# Reading a minibinder interface, residue by residue

The target is a Bacteroidota protein containing an Activator of Hsp90 ATPase homologue 1/2-like C-terminal domain.

Target sequence: MPNIHHFILIGSSKEKVFDALSSQSGLSAWWTPHTKTSSELGSIARFSFGPEYFKDMKITKLRPFEEVQWQCIAGAQEWIGTTITFQLISGNKEVLRKMHPEIEGQIEQLVYDSGTLLMFHHEGWSSYSPMFAECNYTWGQFLRSLKLLCETGKGKPWPHQHRI

Starting minibinder, 64 residues: MKYKDFLESNPEELARRLNKYLYERMGDLAKLVFKDSDIPVEVKIYIAKNFEGISDEELDEIVE

Modelled complex:
């Protein structure tokens, strides 16, 4: 099964990252300003990227400071049935290096002694389509927007995610 | 040699060279998008060409 996955190290607390992933104000600041969510487990959030382009995401996991998970139930056809998971692990550089030596390049850039590793997955794609390729790329852009939001207080949500 | 011929004959080696090329040449976004992906080399080429503006000539250079 095709899976988009990105590991990104954020120089902020897991509490701040979790708020950015779950609250209306947070999601609006890094992903799309056109976010409508009650932030409740089992509820449906709507994320719009223009007049006719949206994703309705059911919140299927909401584990404080550890995990947010959504399932797409409506909107972009190829997204329907796919699952998006954000998993958070925080620690100092030594702990993070031991657990995930593959992110050493990001650990070296960390300003403080600690940070939060975000493990991102968008699973359940039916094929390696042009839309899969585009989303693989644009999720990278938006995750950098999230990092910027958490580290500086200001993200670059749609349509400005390329300006990071 | 052209990268399209290399793709047909040795796709796994092309993927390794492409990862190295993009990792070293491009900014943090390319490192995020290409480094940890299990995606087929054809998808990496599609992304490189359509979203990073990498030319056929640049791709040919990695198989030289």
């Amino acid at each position: 099964m095709p899976n988009i996955h990105h590991f990104i190290l954020i120089g902020s607390s897991k509490e701040k990252v979790f708020d950015a992933l779950s609250s209306q104000s947070g999601l609006s600041a890094w992903w799309t300003p056109h976010t409508k969510t009650s932030s409740e487990l089992g509820s449906i959030a709507r994320f719009s990227f223009g007049p006719e382009y949206f994703k309705d995401m059911k919140i299927t996991k909401l584990r404080p400071f550890e995990e947010v998970q959504w399932q797409c139930i409506a909107g972009a056809q190829e997204w329907i049935g796919t699952t998006i998971t954000f998993q958070l692990i925080s620690g100092n550089k030594e702990v993070l290096r031991k657990m995930h030596p593959e992110i050493e390049g990001q650990i070296e850039q960390l300003v403080y002694d600690s940070g939060t590793l975000l493990m991102f997955h968008h699973e359940g794609w039916s094929s390696y389509s042009p839309m899969f390729a585009e989303c693989n790329y644009t999720w990278g852009q938006f995750l950098r927007s999230l990092k910027l939001l958490c580290e500086t207080g200001k993200g670059k949500p749609w349509p400005h995610q390329h300006r990071i | 040699m052209k990268y399209k011929d290399f793709l047909e004959s040795n796709p796994e080696e092309l993927a390794r060279r492409l990862n190295k090329y993009l990792y070293e040449r491009m900014g943090d976004l390319a490192k995020l998008v290409f480094k940890d992906s299990d995606i087929p080399v054809e998808v990496k080429i599609y992304i490189a060409k359509n979203f990073e503006g990498i030319s056929d000539e640049e791709l040919d250079e990695i198989v030289e």

The binder sits against the target with its third and fourth helices and the loop between them. From helix 3, L29, L32 and V33 cover a surface running from target strand residues H6 and I8 to target helix residues Y137, G140, Q141 and R144. In the loop, D36 makes a backbone hydrogen bond to target H5, while I39 and P40 meet target F132 and Y128. From helix 4, V43, Y46, I47, F51 and E52 follow the target from Y128 to Y137.

All structures and binding effects described here, however plausible, are computed rather than measured. Each design is compared with the parent sequence, the best one so far, from which it is made.

## 1. V33A/P40S/F51M

Carrying V33A/P40S/F51M, the binder is predicted to bind far worse than the parent sequence. In the parent, V33 and F51 lie against target Y137, and P40 against target Y128. The variant cannot be placed reliably, so loss of nonpolar contact with these rings is only a possible explanation.

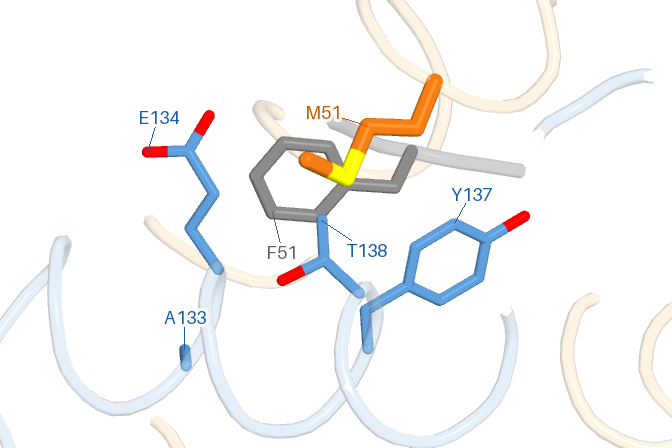
F51M near target A133, E134 and Y137, with the old side chain gray, the new one orange and target residues blue. Throughout, dashed lines are the polar contacts of just the one model drawn; some don't hold up in repeat predictions, and the text doesn't count them.

## 2. D28Y/D36E/D38F

Taken as a whole, D28Y/D36E/D38F is expected to bind far less tightly. D28 only grazes target Q109, whereas tyrosine reaches target I8, Q106, R144 and K147. E36 and F38 both meet target H5, but the backbone hydrogen bond from position 36 disappears. L29 also loses target Q141 and L32 loses packing with target H6, suggesting that the added bulk unseats helix 3.

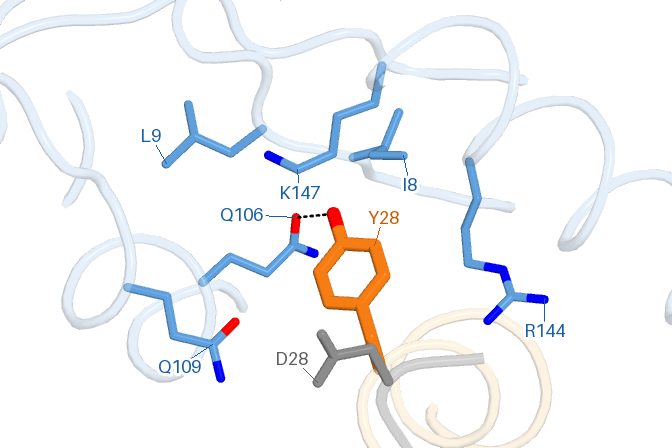
D28Y near target I8, Q106, Q109, R144 and K147.

## 3. D38N/V43A/F51A

Here is the prediction for D38N/V43A/F51A: it binds much worse. Parent V43 contacts target Y128, F132 and A133, F51 contacts target E134 and Y137, and D38 is peripheral. No dependable complex emerges, but two alanines probably leave too little hydrophobic surface on helix 4.

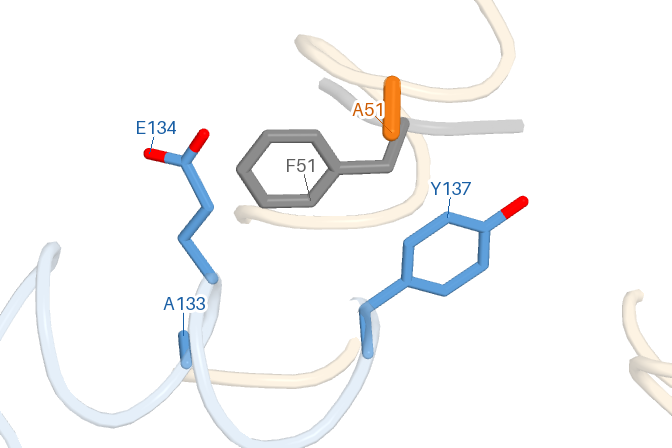
F51A near target A133, E134 and Y137.

## 4. A15S/I39L/E52V

The predicted effect of A15S/I39L/E52V on affinity is beneficial. L39 keeps the contact with target F132, V52 stays against target Y137 without glutamate's hydrogen bond, and position 15 makes no lasting contact. Nearby, V33 gains target H6, and D38 takes over from D36 in hydrogen bonding to target H5. The loop may settle better, though no single replacement can be credited. All three enter the parent sequence.

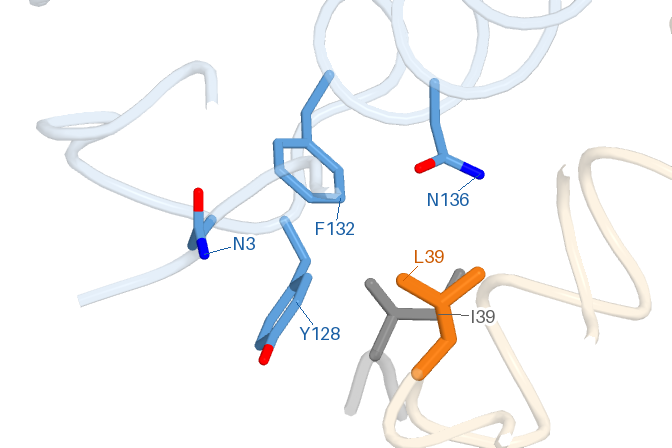
I39L near target N3, Y128, F132 and N136.

## 5. L29I/Y46F

Variant L29I/Y46F is modelled as a severely compromised binder. L29 spans target Y137, G140, Q141 and R144, but isoleucine retains only Y137, perhaps because it branches closer to the backbone. F46 keeps tyrosine's contacts with target P130 and A133. Elsewhere, M26 loses target Y137 and D38 loses its hydrogen bond.

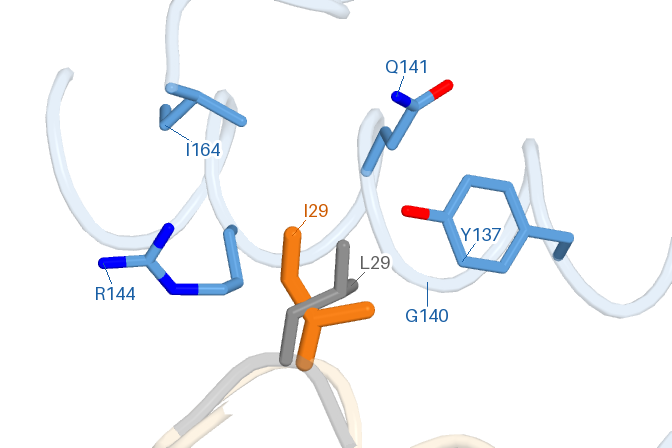
L29I near target Y137, G140, Q141 and R144.

## 6. L29Q/L32K/F51E

With L29Q/L32K/F51E, the binder is predicted to bind far worse. Three hydrophobic interface residues turn polar, and the binding geometry becomes uncertain. Since L32 contacts target R144 and F51 contacts target E134, the replacements could also bring like charges together.

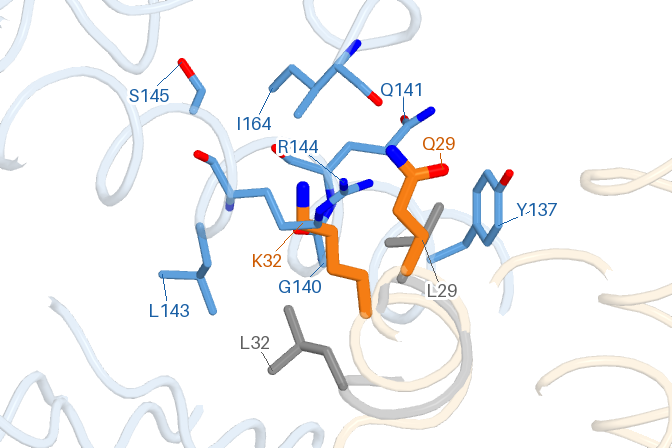
L32K and L29Q, laid onto the parent's pose, near target Y137, G140, Q141 and R144.

## 7. L29A/F51N

As a pair, L29A/F51N is expected to make binding much less tight. A29 retains only target R144 among leucine's partners. N51 still meets target E134 and Y137, but presumably offers them less than an aromatic ring does. I47 loses target N136, and the D38 hydrogen bond goes too.

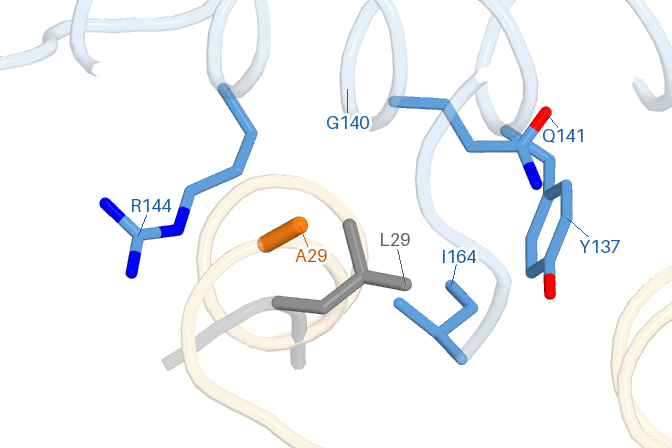
L29A near target Y137, G140, Q141 and R144.

## 8. L39V/P40F

For L39V/P40F, the prediction is much weaker binding. The parent residues rest against target F132 and Y128, respectively. Valine shortens the reach and phenylalanine removes proline's backbone constraint, which may reshape the loop, but there is no reliable placement to confirm this.

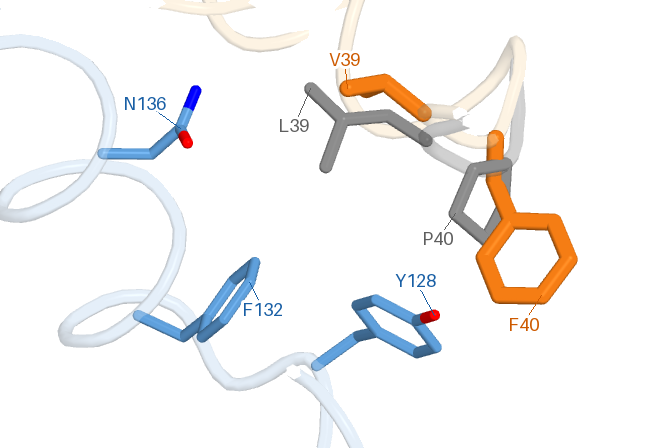
L39V and P40F, laid onto the parent's pose, near target Y128, F132 and N136.

## 9. D36A/Y46W

The computed effect of D36A/Y46W on affinity is strongly detrimental. D36 has no stable contact, and alanine merely brushes the target strand. W46 adds target E134 to P130 and A133, yet I47 loses target N136, V52 loses target Y137, and D38 loses its hydrogen bond. The larger ring may displace helix 4.

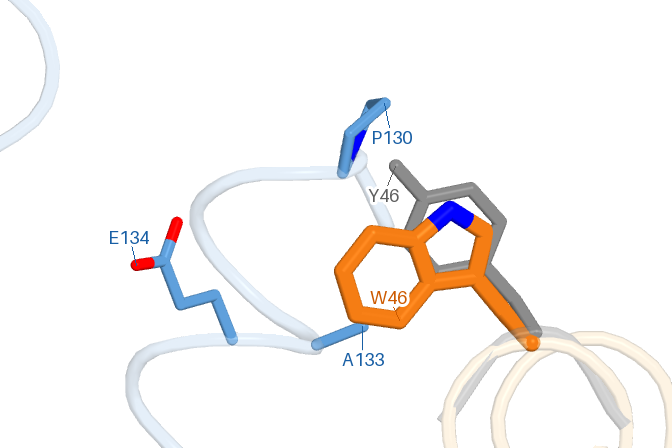
Y46W near target P130, A133 and E134.

## 10. M26G/D36M/D38W

Variant M26G/D36M/D38W is modelled as a much poorer binder. It removes the methionine touching target Y137 and the aspartate bonded to target H5, while making the loop more hydrophobic. Glycine may also weaken helix 2. The new contacts are too uncertain to separate these possibilities.

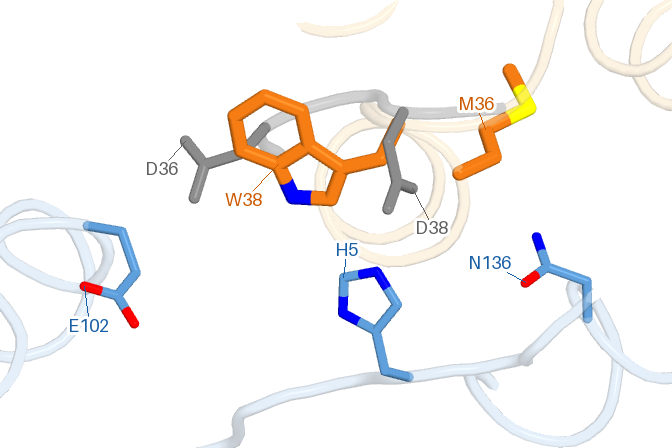
D38W and D36M, laid onto the parent's pose, near target H5, E102 and N136.

## 11. L39I/V52L

Carrying L39I/V52L, the binder is predicted to bind far worse. Parent L39 and V52 touch target F132 and Y137, while the variant finds no convincing position. The contacts do not explain so large an effect, especially as isoleucine occupies position 39 in the starting design.

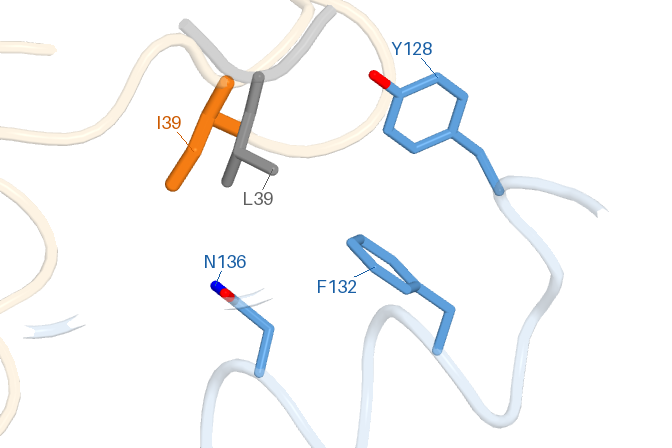
L39I, laid onto the parent's pose, near target Y128, F132 and N136.

## 12. D38N/V52I

Taken as a whole, D38N/V52I is expected to bind far less tightly. Asparagine removes the charge from a hydrogen bond partner of target H5, and isoleucine adds bulk beside target Y137. Both changes are modest, and without a trustworthy complex the cause remains open.

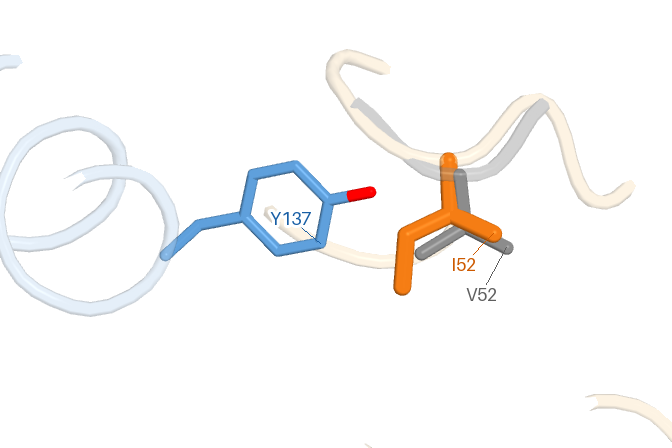
V52I, laid onto the parent's pose, near target Y137.

## 13. L29E/V33N/P40I

Here is the prediction for L29E/V33N/P40I: it binds much worse. In the parent, L29 lies along the target helix, V33 meets target H6 and P40 meets target Y128. The variant's placement is unresolved, but burying polar groups on helix 3 would plausibly be costly, because they must shed water.

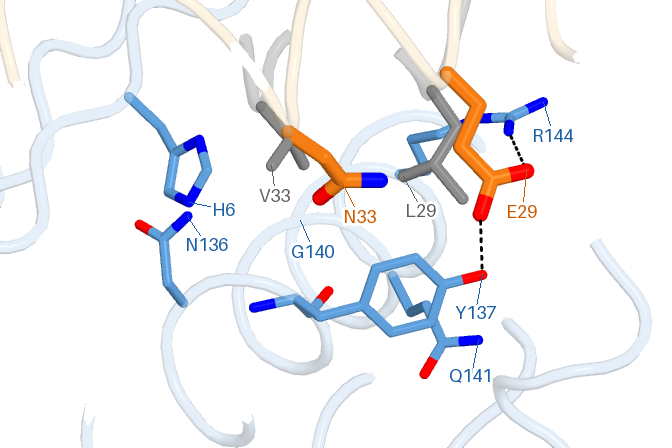
V33N and L29E near target H6, N136, Y137 and R144.

## 14. A30G/I54V

The predicted effect of A30G/I54V on affinity is favorable. Neither position holds a contact with the target before or after, and V52 loses target Y137, so the contacts do not explain the gain. An adjustment within the binder is possible. Both replacements join the parent sequence.

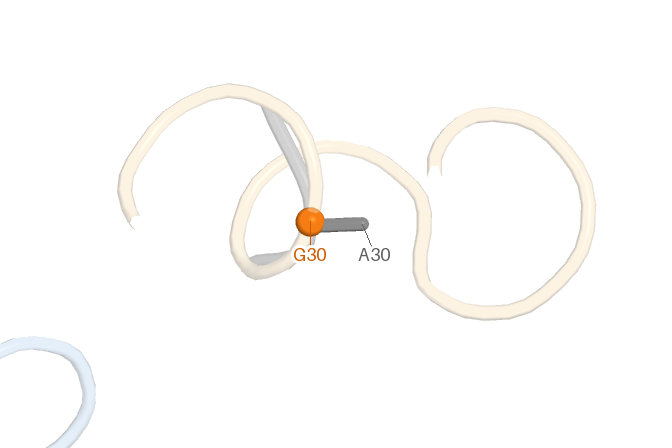
A30G, with no target residue close enough to show.

## 15. L29A/K35A/Y46W

Variant L29A/K35A/Y46W is modelled as a greatly weakened binder. A29 only skims target R144 and I164, A35 gives up lysine's faint contacts, and W46 retains target P130 and A133. Losing leucine's broad contact with the target helix probably contributes.

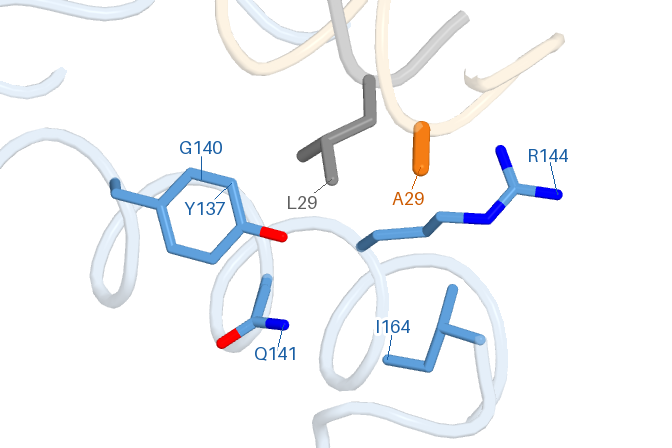
L29A near target Y137, Q141, R144 and I164.

## 16. L29A/K35Y/Y46F

With L29A/K35Y/Y46F, the binder is predicted to bind worse. A29 again hardly reaches target R144, and F46 keeps tyrosine's partners. However, Y35 rests against target F7, which lysine only grazes, and V52 regains target Y137. These contacts may explain why the setback is smaller than in design 15, although position 46 also differs.

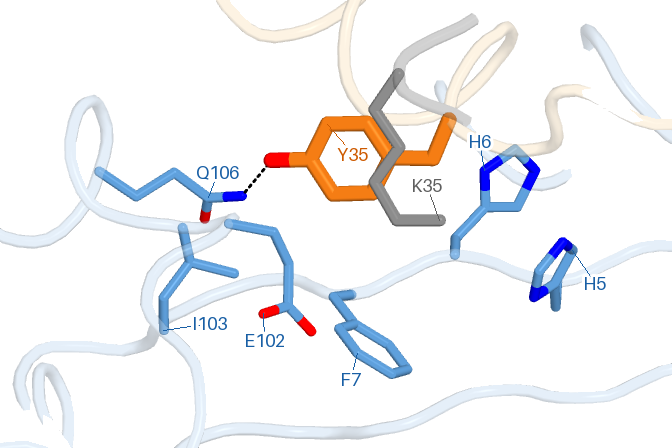
K35Y near target H5, H6, F7 and E102.

## 17. D36V/P40S/Y46F

Taken together, D36V/P40S/Y46F is expected to loosen binding greatly. Parent D36 lightly touches target H5 and E102, P40 meets target Y128, and Y46 meets target P130 and A133. As with the earlier replacements of P40, no reliable complex results, hinting that proline helps organize the loop.

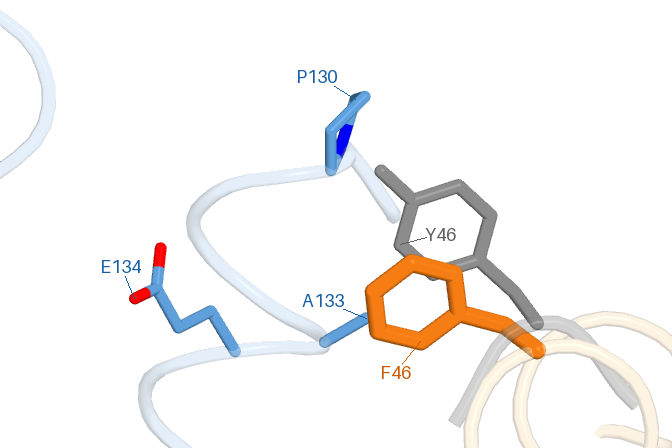
Y46F, laid onto the parent's pose, near target P130, A133 and E134.

## 18. F6L/K35Q/D38E

For F6L/K35Q/D38E, the prediction is better binding. Where lysine only brushes target H5, H6, F7 and E102, Q35 settles against them and hydrogen bonds to the F7 backbone. A neutral amide suits the exposed backbone of a strand, making this a plausible, though not isolated, source of the gain.

E38 remains peripheral, and binder position 6 stays out of the interface. V33 trades contact with target H6 for a backbone hydrogen bond to target N136, and D36 closes against target H5. All three replacements are carried forward.

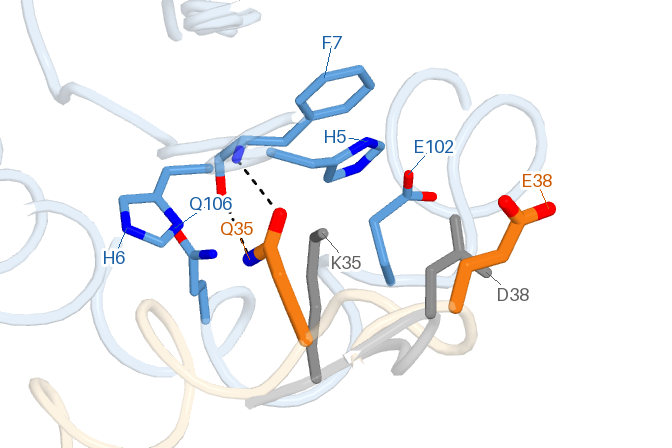
K35Q and D38E near target H5, H6, F7 and E102.

## 19. Q35L/Y46L/F51K

The computed effect of Q35L/Y46L/F51K on affinity is strongly detrimental. L35 cannot make glutamine's hydrogen bond and leaves the target strand. L46 loses target P130, while K51 still meets target E134 and Y137. Helix 3 appears to shift: K31 and V33 gain contacts, but L32 loses target H6 and D28 loses a hydrogen bond to target Q109.

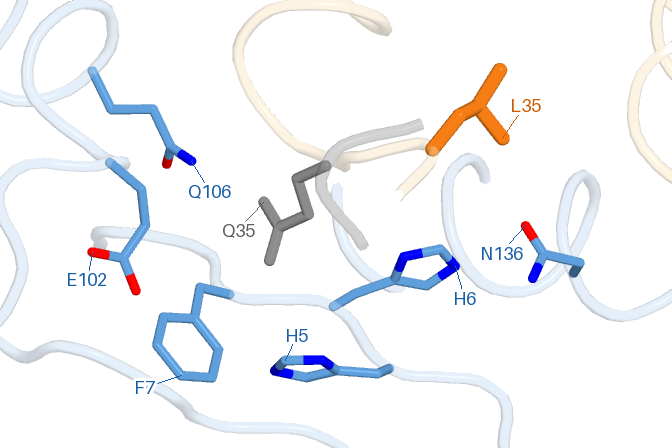
Q35L near target H5, H6, F7, E102 and N136.

## What this target wants from a binder

Design 18 is the best overall and is predicted to bind far better than the start. It carries F6L/A15S/A30G/K35Q/D38E/I39L/E52V/I54V, and its interface is modelled with confidence.

Final sequence: MKYKDLLESNPEELSRRLNKYLYERMGDLGKLVFQDSELPVEVKIYIAKNFVGVSDEELDEIVE

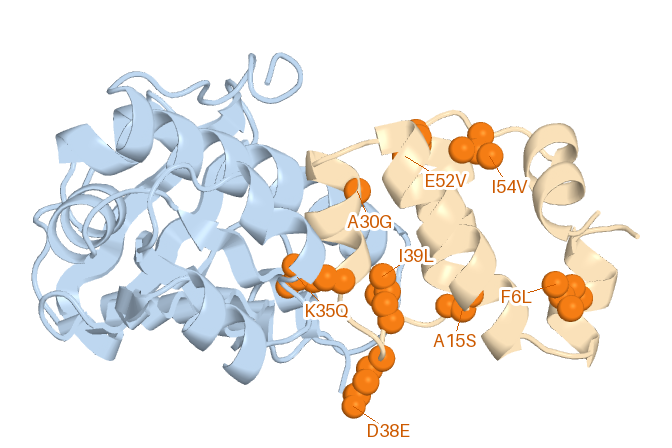
The final complex, with the target pale blue, the binder pale orange and side chains that differ from the start as orange spheres.

The predictions favor a hydrophobic face along the target helix around Y137. On binder helix 3, that means leucine at 29, reaching from target Y137 to R144, leucine at 32, bridging to the target strand, and valine at 33. On helix 4, aliphatic V43 and I47 and aromatic Y46 and F51 cover the target from Y128 to Y137. In the loop, L39 and P40 meet the rings of target F132 and Y128.

At the margin, the predictions favor polar side chains: glutamine at 35 for the target F7 backbone, aspartate at 28 for target Q109, and acidic residues at 36 and 38.

They disfavor shrinking the hydrophobic residues or making them polar, replacing P40 or Y46, and crowding the acidic positions with large rings. Even conservative replacements can accompany large predicted losses. Because every design changes several residues, these preferences are inferred from combinations, and a new contact is best judged by what happens to the existing ones.